# Side-chain swaps in a nanobody against an SCP2 domain

A methionine projects from a helix of the target, an SCP2 domain-containing protein, with a phenylalanine beside it and more methionines nearby. A 118-residue nanobody is modelled against this largely nonpolar patch.

Target sequence: MPTVIEIFNEVHSRLTEPGKVGNTTGAYQFDLSGDEGGPFHIVIRDGVGEAGAGAAENPNTTISMSAADFVGLATGKLDPTMAFMTGKLKVRGDMALAMKLQNLLR

Starting nanobody: EVQLVESGGGLVQPGGSLRLSCAASDYTFGIQVTGWYRQAPGKGREFVAAIDRSDGTEYADSVKGRFTISRDNSKNTVYLQMNSLRAEDTAVYYCAAIVIRGLMRMYWGQGTQVTVSS

Structure prediction before any mutation:
Amino acid sequence: MPTVIEIFNEVHSRLTEPGKVGNTTGAYQFDLSGDEGGPFHIVIRDGVGEAGAGAAENPNTTISMSAADFVGLATGKLDPTMAFMTGKLKVRGDMALAMKLQNLLR
Amino acid sequence: EVQLVESGGGLVQPGGSLRLSCAASDYTFGIQVTGWYRQAPGKGREFVAAIDRSDGTEYADSVKGRFTISRDNSKNTVYLQMNSLRAEDTAVYYCAAIVIRGLMRMYWGQGTQVTVSS
């Protein structure tokens, strides 16, 4: 199982290559709880961006979930729409942007 | 626009059973998850059960083993079988669906009352 940090490093790598994550533009804040938890961000502009530990400055959407559930999301073991329905994934802000998350996490 | 219509609520004694139905009126395009929430008087709305397109299911801990969610795709209907009902199950039950058709949207039914009382 990858760590949270490894997942964000992989996302960051993909964001440095144009076209890998489509045309998403926006800033994600992740508030992950539990072991490996903490603030993380994904910021995308003009088809490229960066991801890593730490809060986003002006997030368009804030996603709250456990770090364990986040790893499940990133590995395909947890469906994002079911996670939202069950409350495992909570969203503050732009819901449409939040739901594009699966395109970012593969 | 998707409309969800609940039915099957009512008054039942503790230990009894009810089956709720949620029919979608303008359906098939992009429904990813259908589920049930409930809201008791003076409390927030809480998750009960959900079923996805691959028949994966999730239940709140408080209903696991007593409630079963299922789907009949030929009727575009999702069911919640509620067994061994308790007074604390008394609530308005809402059907909800997540639809993705270019945009993600969440649709809610109008609710059906379930009352468990002697």
């Amino acid at each position: 199982m990858p760590t949270v940090i490894e997942i964000f490093n992989e996302v960051h790598s993909r964001l440095t290559e144009p076209g890998k994550v489509g045309n998403t533009t926006g800033a994600y804040q992740f508030d992950l709880s539990g072991d490996e938890g903490g603030p993380f961000h994904i910021v995308i502009r003009d088809g490229v961006g960066e991801a890593g530990a730490g809060a986003a400055e002006n997030p368009n959407t804030t996603i709250s979930m456990s770090a364990a559930d986040f790893v499940g999301l990133a590995t395909g073991k947890l469906d994002p729409t079911m996670a939202f329905m069950t409350g495992k994934l909570k969203v503050r802000g732009d819901m449409a942007l939040a739901m594009k998350l699966q395109n970012l996490l593969r | 626009e998707v409309q969800l219509v609940e039915s099957g609520g009512g008054l039942v004694q503790p230990g009894g059973s009810l089956r709720l139905s949620c029919a979608a009126s303008d359906y098939t395009f992009g429904i990813q998850v259908t589920g049930w929430y409930r809201q008791a008087p003076g409390k927030g709305r809480e998750f009960v059960a959900a079923i996805d397109r691959s028949d994966g299911t999730e239940y709140a801990d408080s209903v696991k083993g007593r409630f079963t969610i299922s789907r009949d795709n030929s009727k575009n209907t999702v069911y919640l079988q509620m067994n061994s009902l308790r007074a604390e199950d008394t609530a308005v039950y809402y059907c909800a669906a997540i639809v993705i058709r270019g945009l993600m949207r969440m649709y809610w039914g109008q609710g059906t009352q379930v009352t468990v009382s002697s």

All structures and binding effects described here are predictions, not measurements.

That methionine is target Met85. At the start, it is surrounded by the binder's Val33 (CDR1), Tyr37 and Phe47 (framework), Ala50 (CDR2) and Ile98 (CDR3). CDR2 also covers target Met82, while CDR3 reaches target Phe84, Met95 and Met99. Every swap is in the binder, and each mutant is built from and compared with the best design so far.

## Mutant 1: Gln32→Lys/Met106→Lys

Would you expect Gln32→Lys/Met106→Lys to destabilise the complex?

Result: No, the complex is likely stabilised. In CDR1, Lys32 rests against target Thr81 as the glutamine does. In CDR3, Lys106, like the methionine, only grazes target Phe84 and Met85.

The contacts change elsewhere: binder Ala96 meets target Met85, binder Leu103 meets target Ala96, and binder Met104 reaches target Thr81, while binder Tyr37 loses its packing against target Met85. CDR3 may be settling more closely, but neither swap can be credited alone. Both are carried forward.

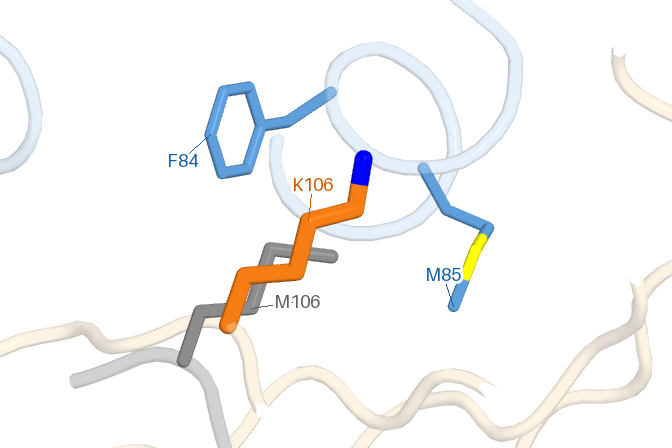
Met106→Lys beside target Phe84 and Met85, with the old side chain gray, the new one orange and target residues blue. Here and below, any dashes link polar atoms that lie close in one sampled model; the text follows the consensus of the predictions, so the two can differ.

## Mutant 2: Ile51→Val

What does Ile51→Val do to binding?

Result: Nothing notable; predicted binding holds steady. Either side chain at this CDR2 position only brushes target Met82, so removing a carbon probably matters little to the interface. Binder Tyr37 regains its packing against target Met85 without evident benefit. The design keeps Ile51.

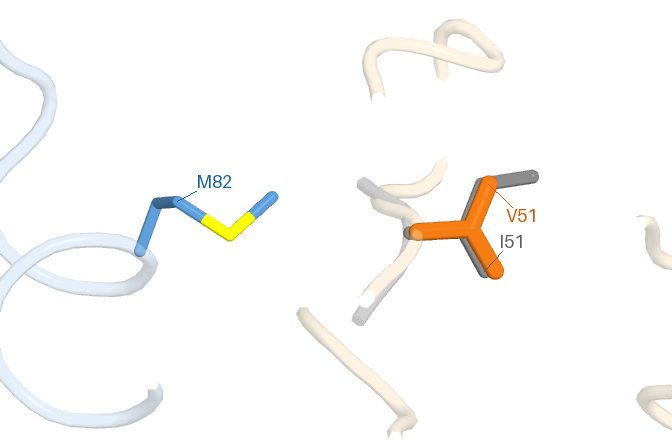
Ile51→Val beside target Met82.

## Mutant 3: Glu58→Pro

How is Glu58→Pro expected to bind relative to the best design so far?

Result: Binding is likely much impaired. Glu58 in CDR2 lies against target Met82 and Thr86, whereas the mutant cannot be placed reliably on the target. Proline has less reach, no charge and a constrained backbone, any of which could contribute. The swap is dropped.

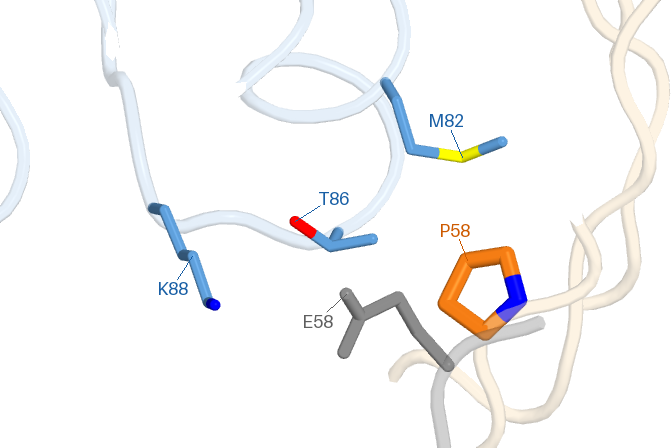
Glu58→Pro with target Met82, Thr86 and Lys88.

## Mutant 4: Glu58→Ile

Does the Glu58→Ile mutant still hold onto the target as well as before?

Result: No, it is predicted to hold on far less well. Isoleucine might seem a good partner for target Met82, yet no dependable bound arrangement emerges. Since proline also fares badly, the position may need glutamate's flexible stem and charged tip, perhaps because target Lys88 is nearby. Glu58 stays.

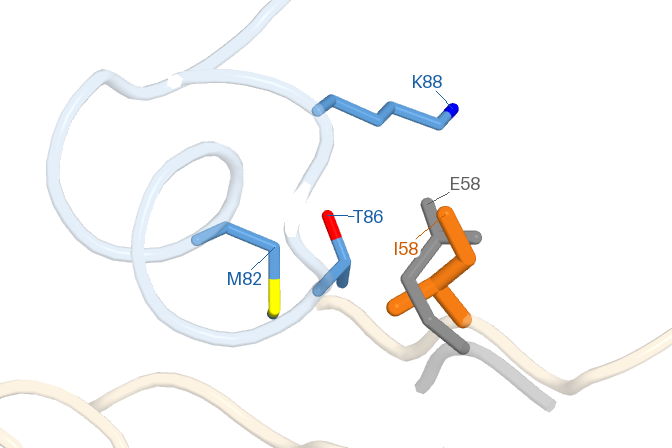
Glu58→Ile with target Met82, Thr86 and Lys88.

## Mutant 5: Gly35→Ile/Asp52→Lys

Does Gly35→Ile/Asp52→Lys compromise binding?

Result: Yes, predicted binding is severely compromised. Before the swaps, Gly35 in CDR1 skims target Met85 and Asp52 in CDR2 leans on target Met82; afterwards, the binder's placement is uncertain. Isoleucine could crowd the space around target Met85, or the charge reversal could disturb CDR2. The effects cannot be separated, and neither swap is kept.

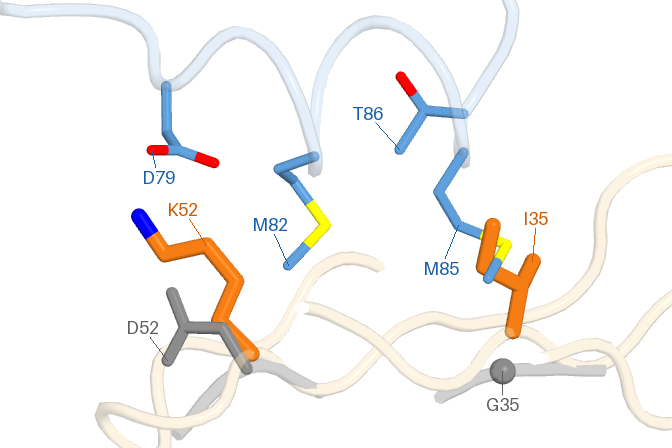
Gly35→Ile/Asp52→Lys laid onto the earlier design's pose, with target Asp79, Met82, Met85 and Thr86.

## Mutant 6: Met104→Lys

Would you expect Met104→Lys to destabilise the complex?

Result: Yes, the complex is likely destabilised. Met104 in CDR3 nestles among target Thr81, Phe84 and Met99, while lysine makes only glancing contact with target Met95. Binder Leu103 also loses target Ala96. Lysine is similarly long and flexible, but its charge is probably costly to bury in this greasy patch. Met104 stays.

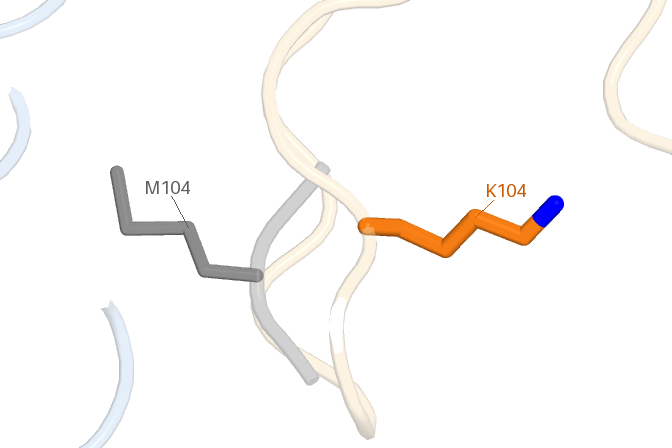
Met104→Lys, with the old binder laid onto the new pose.

## Mutant 7: Ile98→Val

What does Ile98→Val do to binding?

Result: It greatly strengthens predicted binding. Ile98 in CDR3 contacts target Thr81, Phe84 and Met85, and valine keeps the latter two in this model. Meanwhile, binder Tyr37 and Ala50 close against target Met85, and binder Leu103 reaches target Met95.

Valine retains isoleucine's nonpolar character and its branch next to the backbone, but is one carbon smaller. That trim may let the surrounding residues approach the target. Val98 is carried forward.

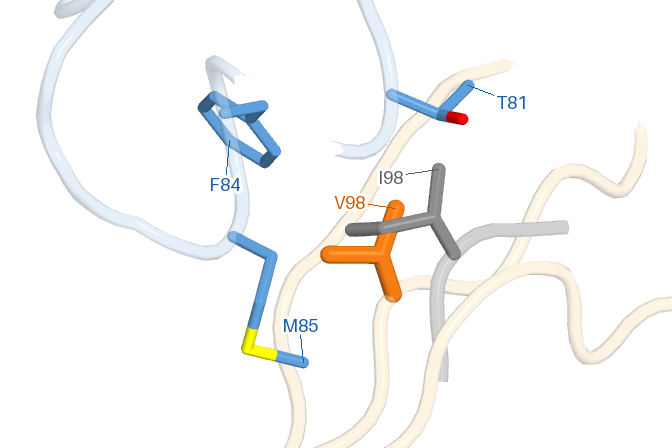
Ile98→Val with target Thr81, Phe84 and Met85.

## Mutant 8: Leu103→Pro

What binding outcome is expected for Leu103→Pro?

Result: Binding is likely impaired relative to the best design so far. Leu103 in CDR3 spans target Met95 and Ala96, while proline retains only the methionine contact. The compact ring probably covers less nonpolar surface and may also restrict the loop. Leu103 stays.

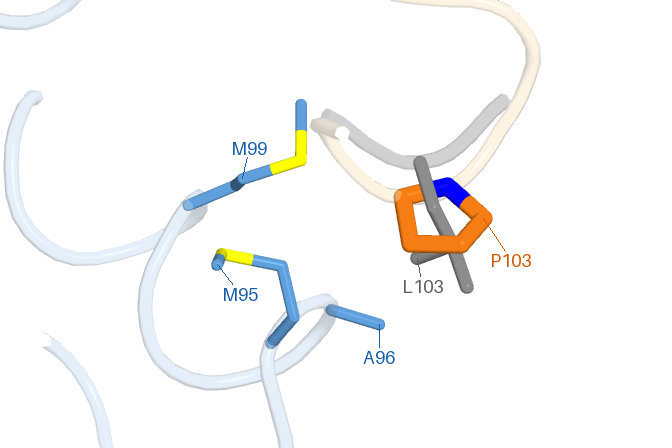
Leu103→Pro with target Met95, Ala96 and Met99.

## Mutant 9: Val98→Lys

Does the Val98→Lys mutant hold onto the target as well as before?

Result: No, its predicted hold is far weaker. Valine sits against target Phe84 and Met85, at the centre of the site. The lysine mutant gives no trustworthy pose to inspect, but a long, charged side chain plausibly fits poorly between these nonpolar surfaces. Val98 stays.

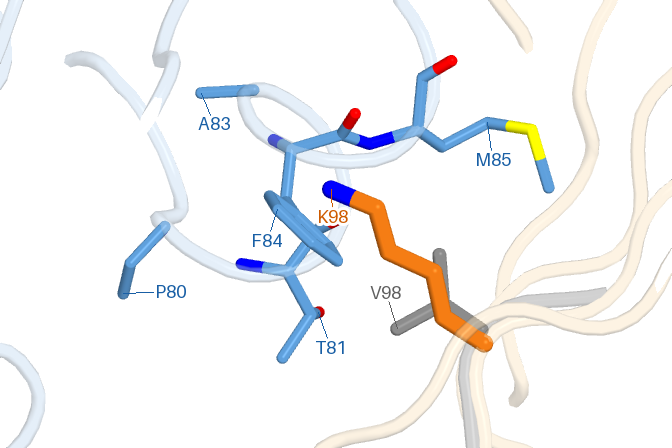
Val98→Lys laid onto the earlier design's pose, with target Pro80, Thr81, Ala83, Phe84 and Met85.

## Mutant 10: Val99→Met

Does Val99→Met compromise binding?

Result: No, it is a predicted improvement. Binder Val99 in CDR3 has no steady contact with the target, and its replacement only brushes the target's own Met99.

The benefit therefore looks indirect. Binder Lys32 gains a salt bridge to target Asp79, and binder Met104 gains both a backbone-to-backbone hydrogen bond with target Met95 and contact with target Ala98. These may outweigh the packing lost between binder Tyr37 and Ala50 and target Met85, and between binder Met104 and target Thr81. The swap is carried forward.

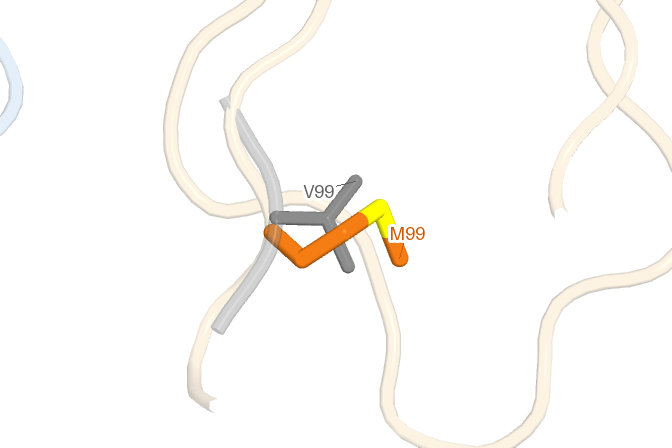
Val99→Met, with the old binder laid onto the new pose.

## Mutant 11: Ala96→Asn

Would you expect Ala96→Asn to destabilise the complex?

Result: Yes, the complex is likely strongly destabilised. Both side chains at this CDR3 position touch target Met85. However, the salt bridge, backbone hydrogen bond and target Ala98 contact gained in mutant 10 disappear, while the packing lost there returns. A larger, polar amide against target Met85 may shift how the binder sits. Binder Ala96 stays.

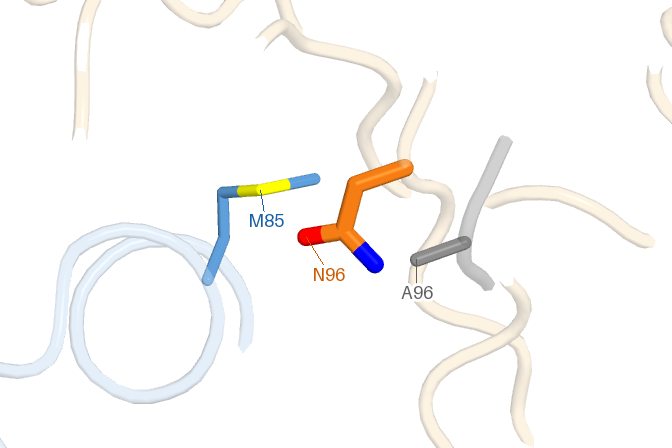
Ala96→Asn beside target Met85.

## Mutant 12: Val98→Leu

What does Val98→Leu do to binding?

Result: It sharply weakens predicted binding. In the best design so far, Val98 contacts target Thr81, Phe84 and Met85; with leucine, no convincing pose is found. Leucine is nonpolar too, but is larger and branches farther from the backbone. Together with the isoleucine and lysine results, this suggests a tight space where shape matters alongside polarity. Val98 stays.

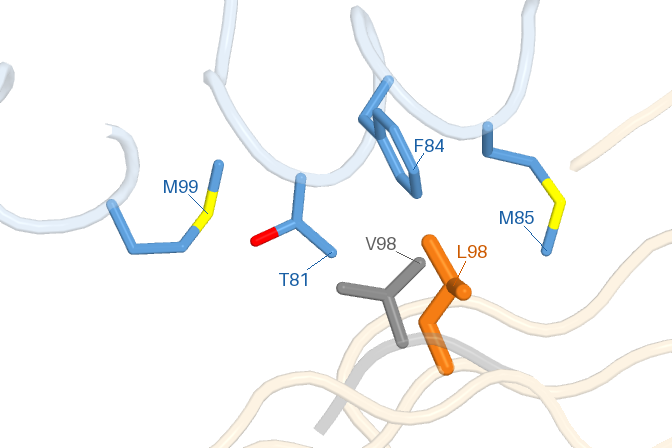
Val98→Leu with target Thr81, Phe84, Met85 and Met99.

## Mutant 13: Val33→Met/Leu103→Val

How should Val33→Met/Leu103→Val compare with the best design so far?

Result: Binding is likely much impaired. Met33 keeps valine's contacts with target Thr81, Met82 and Met85, and Val103 adds target Met99 to Met95 and Ala96. Binder Tyr37 gains hydrogen bonds to the backbone of target Thr86 and Gly87, and binder Glu58 forms a salt bridge with target Lys88.

Against that, binder Lys32 loses target Asp79 and Thr81, and binder Asp52 loses target Met82. The binder may have shifted, though the contacts do not readily explain so large a decline or show which swap causes it. Both are dropped.

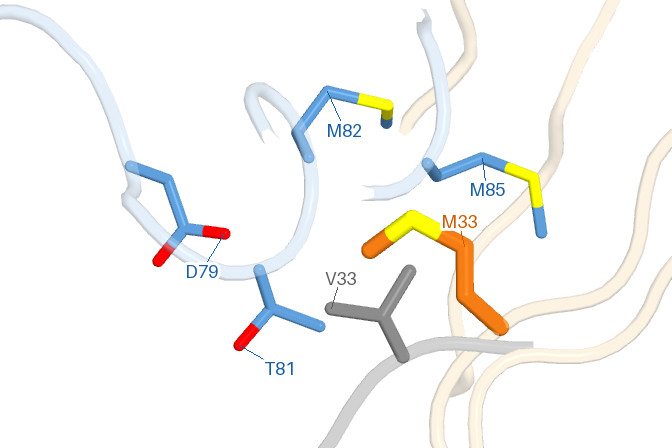
Val33→Met with target Asp79, Thr81, Met82 and Met85.

## Mutant 14: Asp52→Tyr

Does the Asp52→Tyr mutant keep its hold on the target?

Result: No, it is expected to hold on far less well. Tyrosine preserves the contact with target Met82 and reaches target Asp79, while binder Tyr37 regains packing against target Met85. However, binder Lys32 loses its salt bridge to target Asp79. The bulky ring may disrupt that charge pair without offering an equivalent. Asp52 stays.

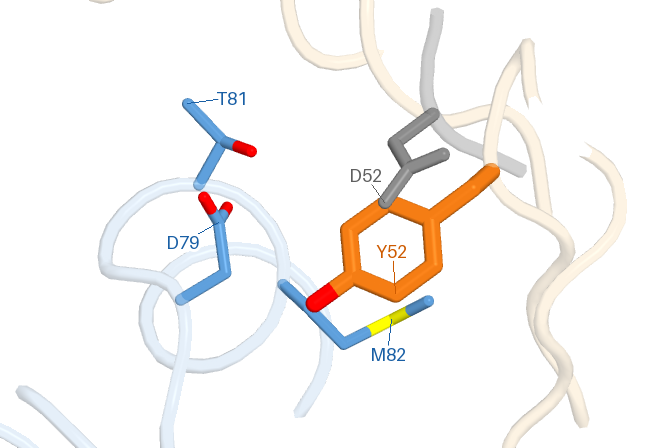
Asp52→Tyr with target Asp79, Thr81 and Met82.

## Mutant 15: Gly35→Trp/Leu103→Tyr

Does Gly35→Trp/Leu103→Tyr compromise binding?

Result: Yes, the predicted loss is large. Gly35 lies at the edge of target Met85 and Leu103 covers target Met95 and Ala96, but the mutant has no reliable placement. Both mutants that enlarge Gly35 fare badly, which hints at crowding, although each includes another swap. Neither change is kept.

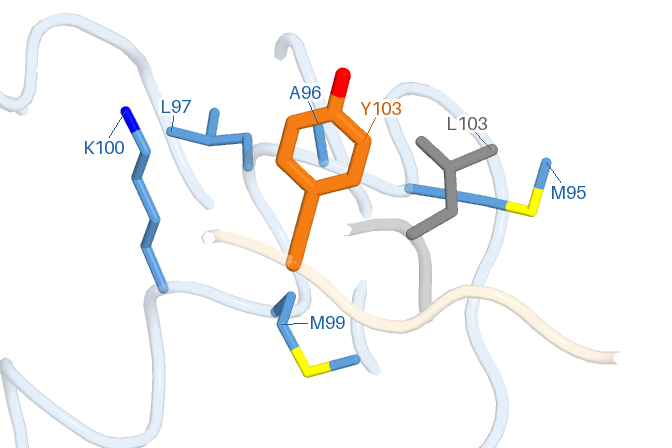
Leu103→Tyr laid onto the earlier design's pose, with target Met95, Ala96, Leu97, Met99 and Lys100.

## Mutant 16: Ile51→Leu/Met104→Ser

Would you expect Ile51→Leu/Met104→Ser to destabilise the complex?

Result: Yes, the complex is likely much less stable. Binder position 51 still only grazes target Met82. Binder Met104 contacts target Phe84, Val91, Ala98 and Met99 and shares a backbone hydrogen bond with target Met95; serine merely rests against target Met95 and Met99. Binder Leu103 and Arg105 also lose target Met95. Removing the long nonpolar side chain is the likelier cause, though it is not tested alone here. Both swaps are dropped.

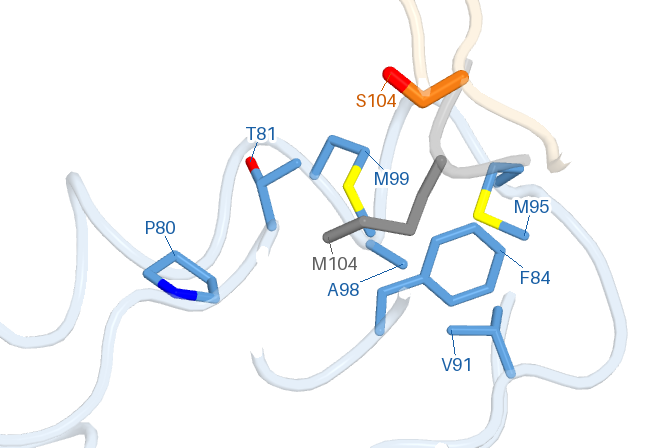
Met104→Ser with target residues including Phe84, Val91, Met95, Ala98 and Met99.

## Mutant 17: Ala50→Asp/Ala97→Gly

What does Ala50→Asp/Ala97→Gly do to binding?

Result: It greatly weakens predicted binding. Ala50 in CDR2 sits against target Met82, and Ala97 in CDR3 lightly touches target Met85. The mutant's pose is too uncertain to interpret. Aspartate could bury a charge against methionine, and glycine could loosen the base of CDR3. Neither swap is kept.

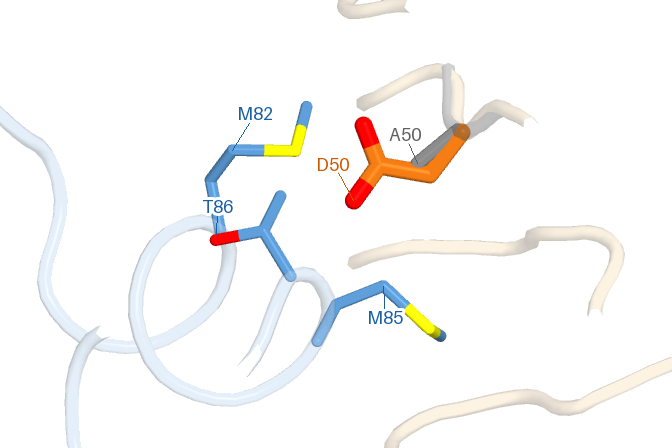
Ala50→Asp laid onto the earlier design's pose, with target Met82, Met85 and Thr86.

## The final design

The best design overall is mutant 10, which carries Gln32→Lys/Ile98→Val/Val99→Met/Met106→Lys. It is predicted to bind far better than the starting nanobody, and its interface is modelled with confidence.

Final sequence: EVQLVESGGGLVQPGGSLRLSCAASDYTFGIKVTGWYRQAPGKGREFVAAIDRSDGTEYADSVKGRFTISRDNSKNTVYLQMNSLRAEDTAVYYCAAVMIRGLMRKYWGQGTQVTVSS

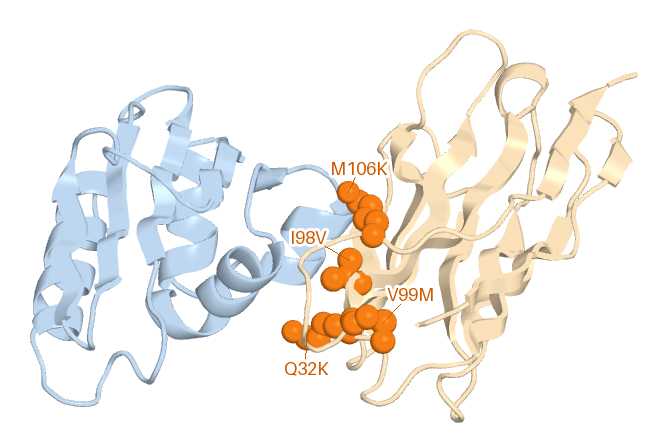
The whole final complex, with the target pale blue, the binder pale orange and side chains that differ from the start as orange spheres.

## What this target wants from a binder

Around target Thr81, Met82, Phe84 and Met85, the predictions favor compact nonpolar side chains: binder Val33, Ala50, Ala96 and Val98, with the most direct evidence at positions 96 and 98. The neighbouring patch of target Phe84, Val91, Ala98 and Met99 suits the longer binder Met104, while binder Leu103 covers target Met95 and Ala96. Methionine at binder position 99 appears to help indirectly.

Polar residues complete the modelled interface. Binder Lys32 pairs with target Asp79, binder Tyr37 and Lys106 hydrogen-bond to the backbone of target Met85 and Phe84 respectively, and binder Asp52 and Glu58 are favored over the replacements tried.

The predictions argue against lysine at binder positions 98 and 104, anything larger than valine at 98, asparagine at 96 and proline at 103. Less certainly, because the swaps come in pairs, they discourage bulk at 33 and 35, charge at 50 and a short polar residue at 104.